# Nanobody design against a bacterial COQ10 START domain protein

The target was a bacterial protein annotated as a coenzyme Q-binding protein with a COQ10 START domain. Its site combined helix, strand and loop residues, many hydrophobic and some charged.

Target sequence: MSKVSISKTIDIPAKHFYAVVCDFEKYPEFISEITSAKTVSKKKEQVSFTLNLMKTFHYTLQFRTLENREVSWEMVESNLFKKNSGCWTLEPQNGKTKVTYTLDVEFGFFAPSMIVNAMVKKDMPRVVDRFETRSQALSKVK

Starting nanobody (VHH) sequence: QVQLVESGGGLVQPGRSLRLSCAASGYTGDLLLTAWYRQAPGKQRELVASISIYDVTAYADSVKGRFTISRDNGKNTVYLQMNSLKPEDTAVYYCNVSIDNYWGQGTQVTVSS

Predicted starting complex, target first:
């Protein structure tokens, strides 16, 4: 199976990190590869993302949330991914938060799962750092 | 139009080295995932090495430690450095841009006494 996970304890309250993760339409402000994020169904919590790499890719995710504790998703459609599901799990710890980030990704083109998993595993710390940095920046403004 | 131009194949003695190149044109940005495959006569095409846009690499066990995949930022060119070549490395080597499933024509590598 292609599920990959990383955990990190960050000096940010769970409530604040959760708010950043759930502000999907702001992702282009701090994730440079994402050029657009648009809510396409508020009832279903579906968000369409545009990713600008070697060409333009899109993917639509269906989110589910547990307030301040969990944000998970499944893929609705994409021209890049065959499968894209994941989860942020937030555990409060003395004013800090243990964040667990889990991904299960398959591309719609042939790529051995071992290569995909290695690629995803190397990128995951960078993703966590981007959300951490964004959360820190927004906390300082307050 | 997408084009893949492969070069660097040839006939060499065991223990020698070759460097394969794959120039990819027709893309406006860096390639997400590029790979080298090989196919020996009578066998199925097998993955040799791959490299991602983030320089994440993977190798077949049979070439690990002997082959190195790399890429040239901004040129969309991918290389395969093949050291300590063995007769079992004899094959047609193909470059592949994975997302569009484009293939080059292949370049022959023959390792023989």
């Amino acid at each position: 199976m292609s599920k990959v996970s990383i955990s990190k304890t960050i000096d940010i309250p769970a409530k604040h990190f959760y708010a950043v993760v759930c502000d999907f339409e702001k992702y282009p402000e701090f994730i440079s590869e994402i050029t657009s994020a648009k809510t396409v169904s508020k009832k279903k919590e579906q968000v369409s993302f545009t990713l600008n790499l070697m060409k333009t890719f899109h993917y639509t995710l269906q989110f589910r949330t547990l307030e301040n504790r969990e944000v998970s998703w499944e893929m609705v459609e994409s021209n890049l991914f065959k499968k894209n599901s994941g989860c942020w799990t937030l555990e409060p710890q003395n004013g800090k938060t243990k964040v667990t980030y889990t991904l299960d990704v398959e591309f719609g083109f042939f790529a051995p799962s071992m290569i995909v998993n290695a690629m995803v595993k190397k990128d995951m710390p960078r993703v966590v750092d981007r959300f951490e940095t964004r959360s820190q920046a927004l906390s300082k403004v307050k | 139009q997408v084009q893949l131009v492969e070069s660097g194949g040839g006939l060499v003695q065991p223990g020698r080295s070759l460097r394969l190149s794959c120039a990819a044109s027709g893309y406006t940005g860096d390639l997400l995932l590029t790979a080298w495959y090989r196919q020996a006569p009578g066998k199925q095409r097998e993955l040799v090495a791959s490299i991602s846009i983030y320089d994440v690499t993977a190798y077949a066990d049979s070439v690990k430690g002997r082959f190195t995949i790399s890429r040239d930022n901004g040129k969309n060119t991918v290389y395969l450095q093949m050291n300590s070549l063995k007769p079992e490395d004899t094959a047609v080597y193909y470059c592949n841009v994975s997302i569009d499933n484009y293939w080059g024509q292949g370049t022959q590598v023959t390792v023989s006494s």

All structures and binding effects described here were computed, and none was measured. Numbering runs sequentially along each chain, not by an antibody scheme. Every swap was made in the binder, on the best version so far, called the working design.

Trial 1. G29L and L33F enlarged two CDR1 residues of the starting design, which had no reliable placement on the target. The pair was predicted to be deleterious. The variant could not be placed either, so no contacts explained the result.

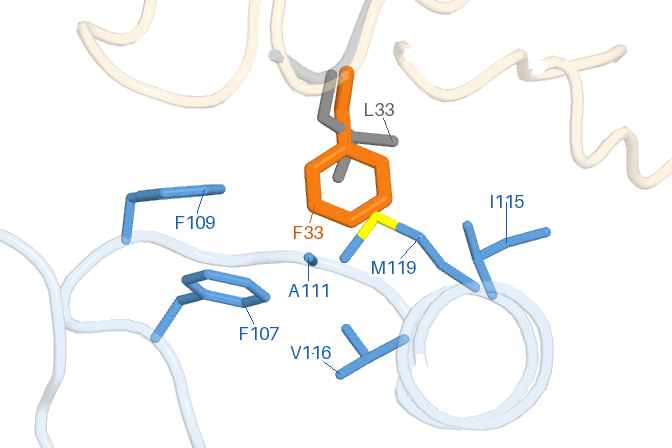
L33F is shown near target F109, A111 and I115, with the old side chain gray, the new one orange and target residues blue. Each close-up shows one of several predicted models, with close polar atoms joined by dashes; the text goes by what most predictions agree on, which may be fewer bonds.

Trial 2. I51T and S52F altered CDR2, again with no dependable starting contacts. The result was expected to be a far stronger binder and became the working design. Binder F52 lay against target F107, F109, I115 and M119, while T51 only grazed I115. The new ring probably anchored the nanobody in this hydrophobic cluster, although neither swap was tested alone.

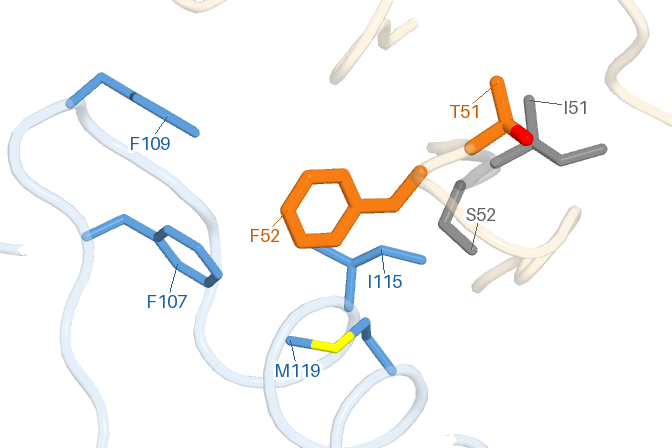
S52F and I51T are shown with target F107, F109, I115 and M119.

Trial 3. T57G removed a CDR2 side chain that brushed target I115 and A118, and I99V shortened a CDR3 residue resting on target F57 and F109. The variant was inferior by the score. Valine reached only F109, while glycine kept the faint contacts. The lost packing or a looser CDR2 backbone may have been responsible.

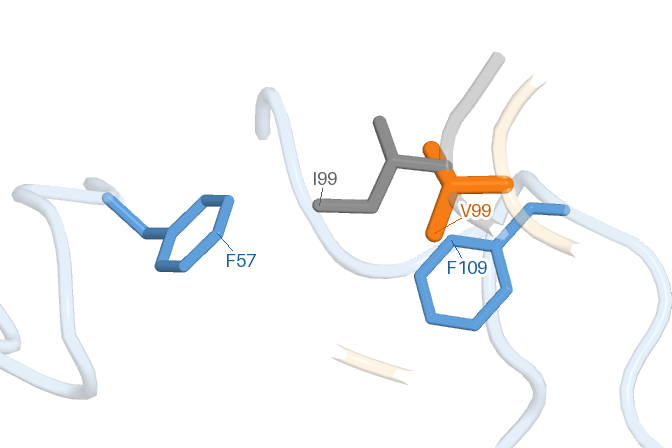
I99V is shown beside target F57 and F109.

Trial 4. L33F replaced the CDR1 leucine touching target F109, A111 and I115, and I53L replaced the CDR2 isoleucine touching target L53 and M119. Together they were predicted to be strongly deleterious. The binder no longer had a credible position, perhaps because a ring at 33 crowded the interface or the shifted branch at 53 fitted poorly.

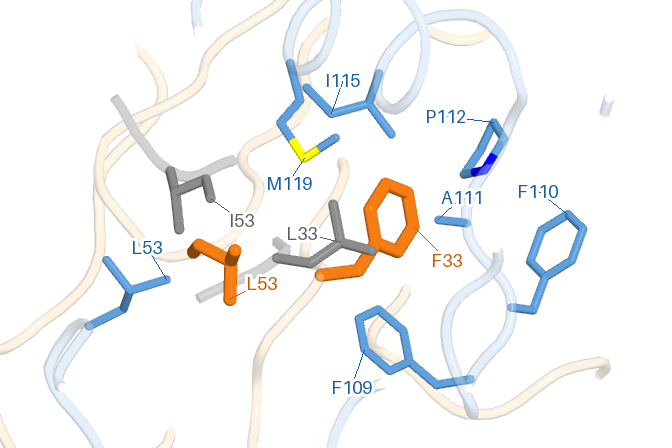
L33F and I53L are shown with target L53, F109, A111, I115 and M119.

Trial 5. L33I reshaped the same leucine, and S50N enlarged a CDR2 serine lying against target I115. A weaker binder was expected. Binder I33 met target M54 and F109 but left A111 and I115, while N50 stayed on I115. Binder F52 gained target A111, but L32 and A58 lost target F57 and M114, respectively. Branching nearer the backbone at 33 may have shifted the fit.

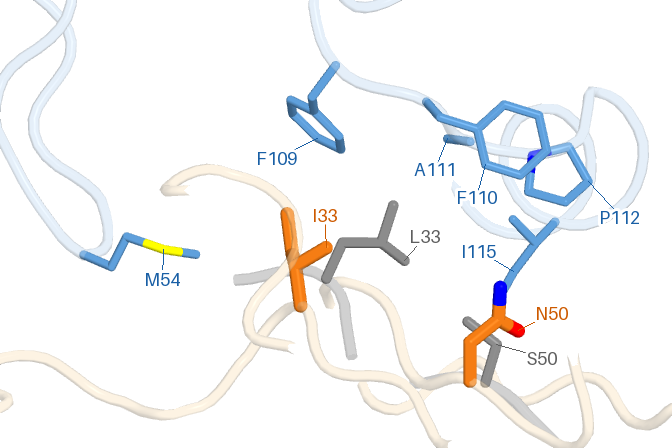
L33I and S50N are shown with target M54, F109, A111 and I115.

Trial 6. A58V enlarged a CDR2 alanine set against target M114 and I115, and S98W replaced a CDR3 serine that skimmed target F109 and F110. By the score, this design was far inferior. No reliable complex emerged, suggesting that at least one position lacked room for the added bulk.

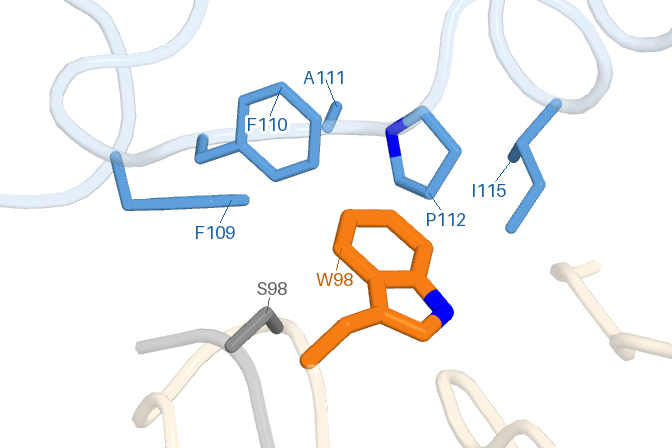
S98W is shown near target F109, F110 and A111.

Trial 7. L33V shortened the leucine on target F109, A111 and I115, while V56Y replaced a CDR2 valine lying along target helix residues I115, A118, M119 and K122. The variant was expected to be a much weaker binder. It could not be placed with confidence. Tyrosine may have crowded the helix, and valine at 33 may have left a gap.

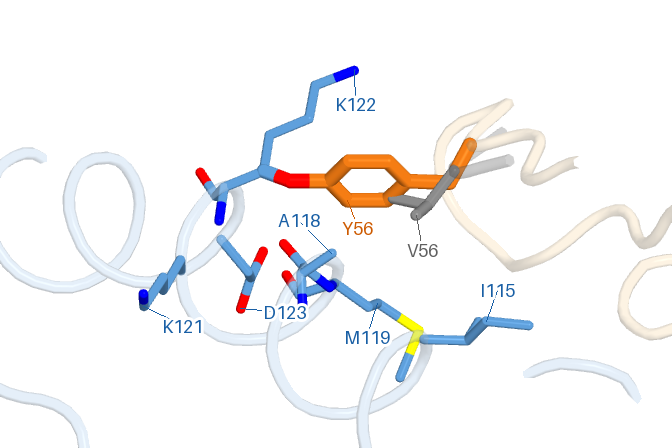
V56Y is shown with target I115, A118, M119 and K122.

Trial 8. D30E lengthened a CDR1 aspartate touching target M54, and V56I added a carbon to the valine on the helix. These swaps were predicted to be deleterious. Binder E30 kept M54, but I56 lost target I115. Nearby, binder Y54 lost its packing with target M119 and K122 and its hydrogen bond to D123, so the extra bulk at 56 may have displaced CDR2.

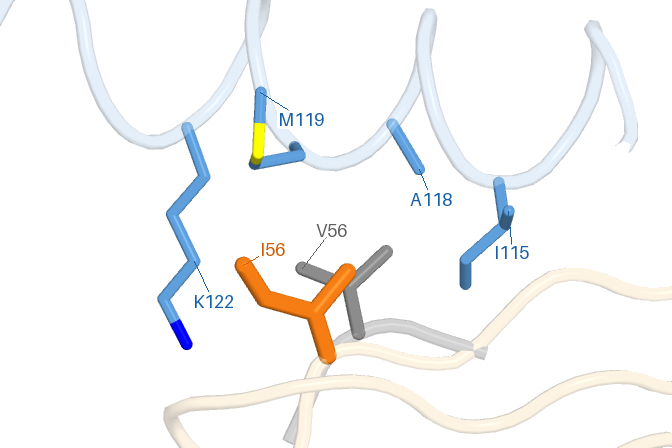
V56I is shown against target I115, A118, M119 and K122.

Trial 9. V56F put a ring in place of that valine, and T57I replaced its neighbour, which lightly touched target I115 and A118. The score rated the pair far inferior. As with tyrosine at 56, no trustworthy placement remained. This suggested too little room for an aromatic residue, though each ring had come with a second swap.

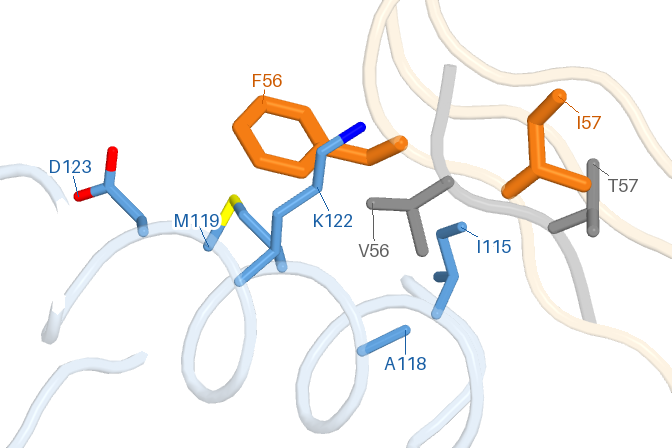
V56F and T57I are shown with target I115, A118, M119 and K122.

Trial 10. S50M replaced the serine on target I115. Y54R replaced a CDR2 tyrosine that contacted target M119, K122, D123 and R126 and hydrogen-bonded to the last two. The outcome was an expected weaker binder. Binder M50 added target P112, and R54 formed salt bridges with target E33 and D123, but it left M119 and sat near the positive R126. CDR1 contacts also shifted. Repulsion and lost ring packing may have outweighed the new charge pairs.

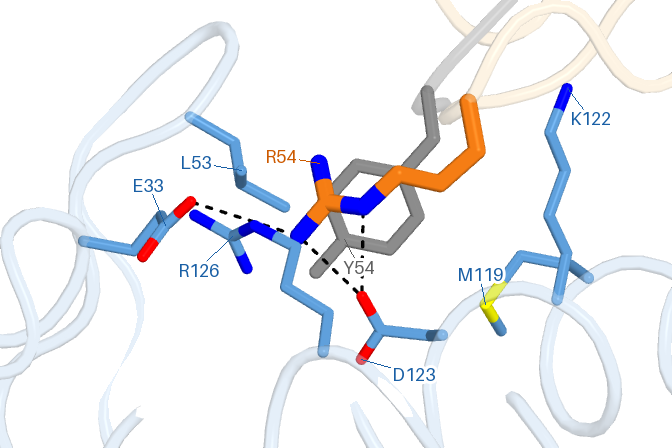
Y54R is shown among target E33, M119, K122, D123 and R126.

Trial 11. L32V shortened a CDR1 leucine on target F57, and I53F replaced the isoleucine on target L53 and M119. The pair was predicted to be beneficial, and both swaps were carried forward. Binder F53 kept those partners and added target F57, L80 and F107. Binder V32 moved to target K55, and I99 lost target F57. The ring plausibly filled a hydrophobic recess better than isoleucine or leucine, though its contribution was not isolated.

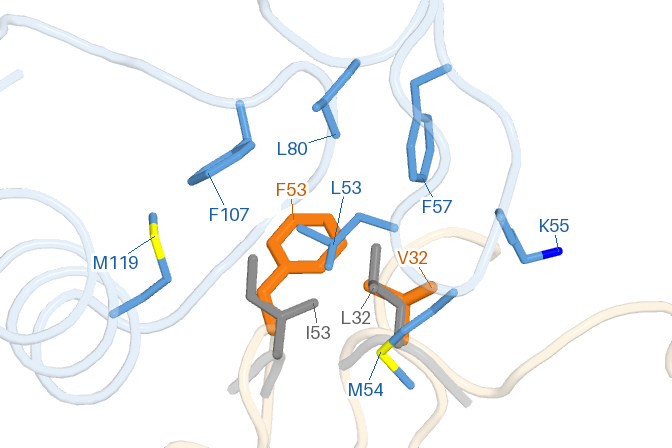
I53F and L32V are shown with target L53, K55, F57, L80, F107 and M119.

Trial 12. L31I and T57M changed two peripheral residues, the first in CDR1 grazing target M54, the second grazing target I115 and A118. The result was inferior by the score. Both contacts stayed faint. Binder D55 gained a salt bridge to target K122, but F53 lost target F107, and both F53 and Y54 lost target M119. The cost may have come indirectly, through poorer CDR2 packing.

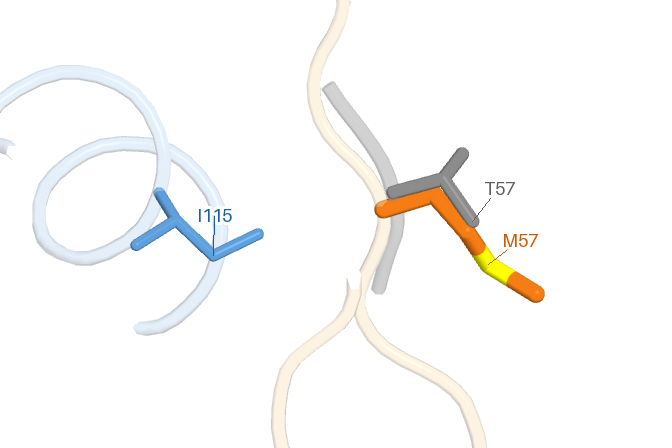
T57M is shown beside target I115.

Trial 13. D30E again lengthened the aspartate on target M54, while L33H replaced the leucine now touching target F109 and A111. The prediction was strongly deleterious. The binder had no dependable position, possibly because polar histidine suited this nonpolar patch poorly. Glutamate at 30 could also have contributed.

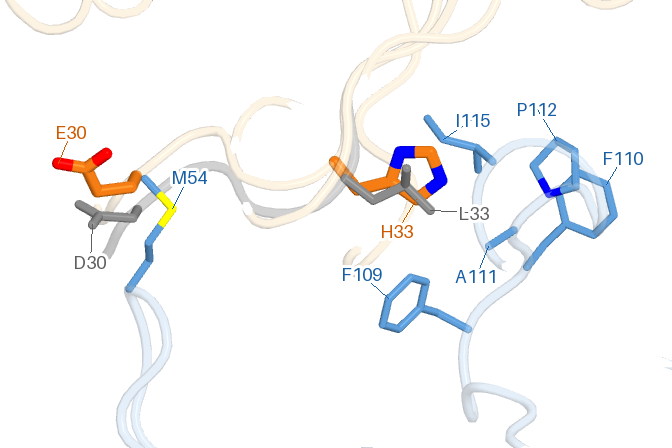
L33H and D30E are shown with target M54, F109 and A111.

Trial 14. T51L replaced the threonine brushing target I115, and I99Q made the residue on target F109 polar. This was expected to give a far weaker binder. Binder Q99 still touched F109, L51 had no consistent target contact, and F53 lost target M119. These modest changes did not explain so large a drop.

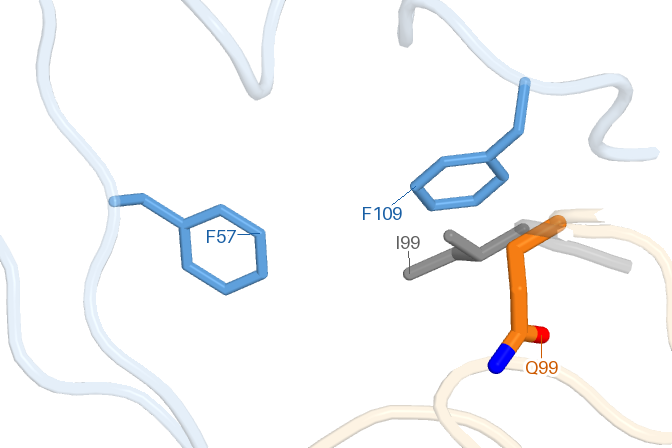
I99Q is shown with target F57 and F109.

Trial 15. D30Y replaced the aspartate on target M54, and V56T introduced a hydroxyl where valine met target I115, A118, M119 and K122. The pair was predicted to be neutral and was not kept. Binder Y30 touched target L53, and both Y30 and T28 formed backbone hydrogen bonds with target M54. Binder T56 retained only A118 of its old partners but hydrogen-bonded to target D123. New polar bonds may have offset lost hydrophobic packing.

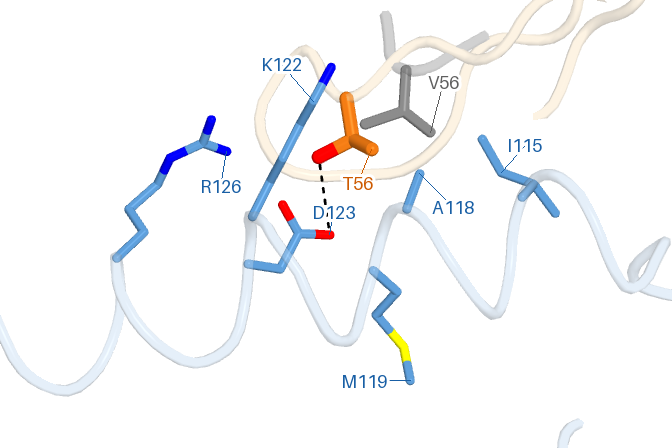
V56T is shown with target I115, A118, M119, K122 and D123.

Trial 16. S98G removed the side chain skimming target F109 and F110, and I99Y replaced the isoleucine on F109. The variant was superior by the score and became the working design. Binder Y99 spanned target K55, F57 and F109, while G98 remained marginal. The broader ring may have helped, or glycine may have let CDR3 settle more comfortably.

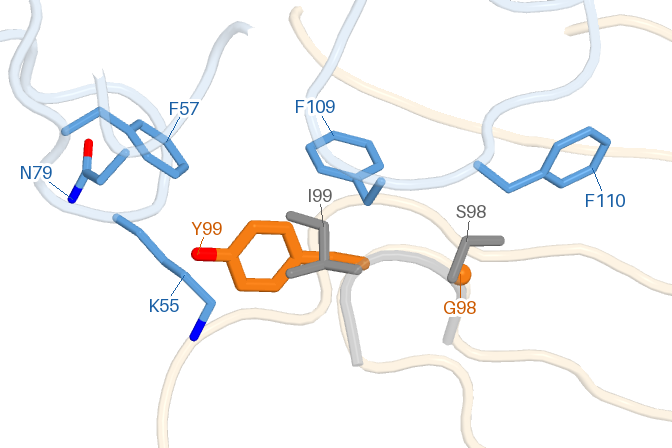
I99Y and S98G are shown with target K55, F57, F109 and F110.

Trial 17. L31I altered the leucine grazing target M54, and Y99D put an acid in place of the ring on target K55, F57 and F109. The predicted effect was neutral, so the working design stood. Binder D99 traded that packing for a salt bridge with K55. Elsewhere, CDR1 gained hydrophobic contacts while CDR2 lost some. Charge pairing apparently could substitute for the ring.

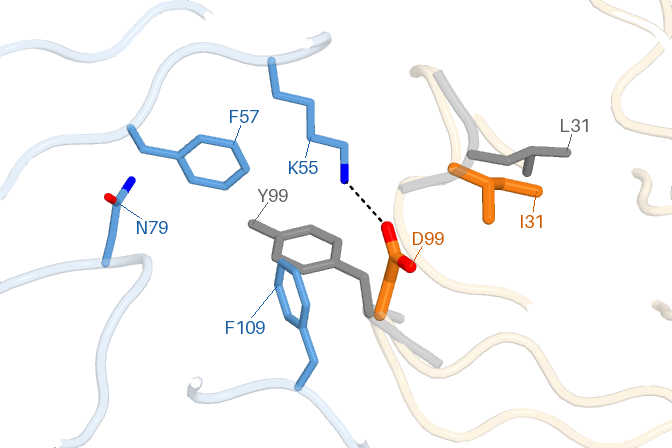
Y99D and L31I are shown with target K55, F57, N79 and F109.

Trial 18. L31Y enlarged the residue brushing target M54, and G98S restored serine where glycine skimmed target F109 and F110. The variant was expected to be a weaker binder. Binder Y31 gained nothing, and S98 made no lasting contact. Binder D30 left target M54 for a salt bridge with K55, while V32 lost K55 and L33 lost target F109. Either swap could have disturbed the seating of CDR1.

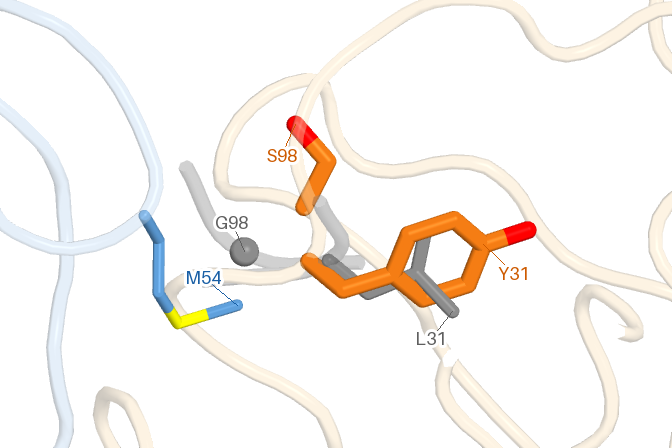
L31Y and G98S are shown with target M54.

The best design overall carried L32V, I51T, S52F, I53F, S98G and I99Y, from trials 2, 11 and 16. It had a confidently modelled interface and was expected to be a far stronger binder than the start.

Final sequence: QVQLVESGGGLVQPGRSLRLSCAASGYTGDLVLTAWYRQAPGKQRELVASTFFYDVTAYADSVKGRFTISRDNGKNTVYLQMNSLKPEDTAVYYCNVGYDNYWGQGTQVTVSS

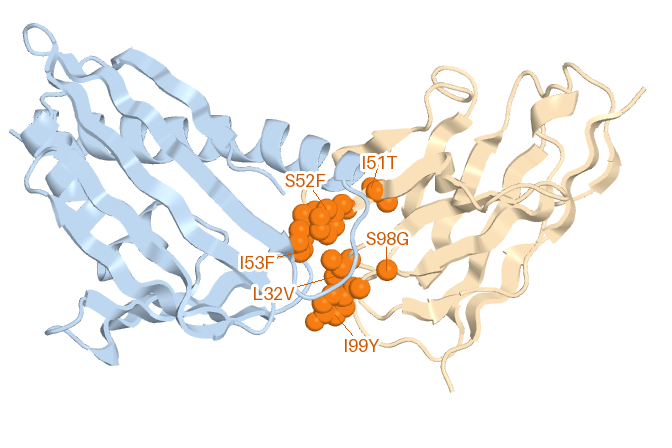
The final complex is shown with the target pale blue, the binder pale orange and side chains that differ from the start as orange spheres.

The predictions favored an interface built around three aromatic residues in binder CDR2. F52 covered target F107, F109, I115 and M119, and F53 covered target L53, M54, F57, L80 and F107. Y54 suited the boundary between hydrophobic and charged surface, packing against target M119, K122 and R126 while hydrogen-bonding to D123. Compact binder residues S50, V56 and A58 lay along the target helix around I115, and L33 met target F109 and A111. Framework residues L47 and R71 added contacts with target P112 and M54, respectively. In CDR3, the favored combination was glycine at 98 with a residue at 99 that engaged target K55, either tyrosine by packing or aspartate by charge.

The predictions disfavored every design that replaced binder L33 or T57, enlarged S50 or V56, or put arginine at 54 near target R126. Added bulk at 58 and 98 also fared poorly, as did valine or glutamine at 99. Because all swaps came in pairs, these preferences remained inferences. Overall, the modelled target favored rings in its hydrophobic cluster and small side chains around them that left this packing undisturbed.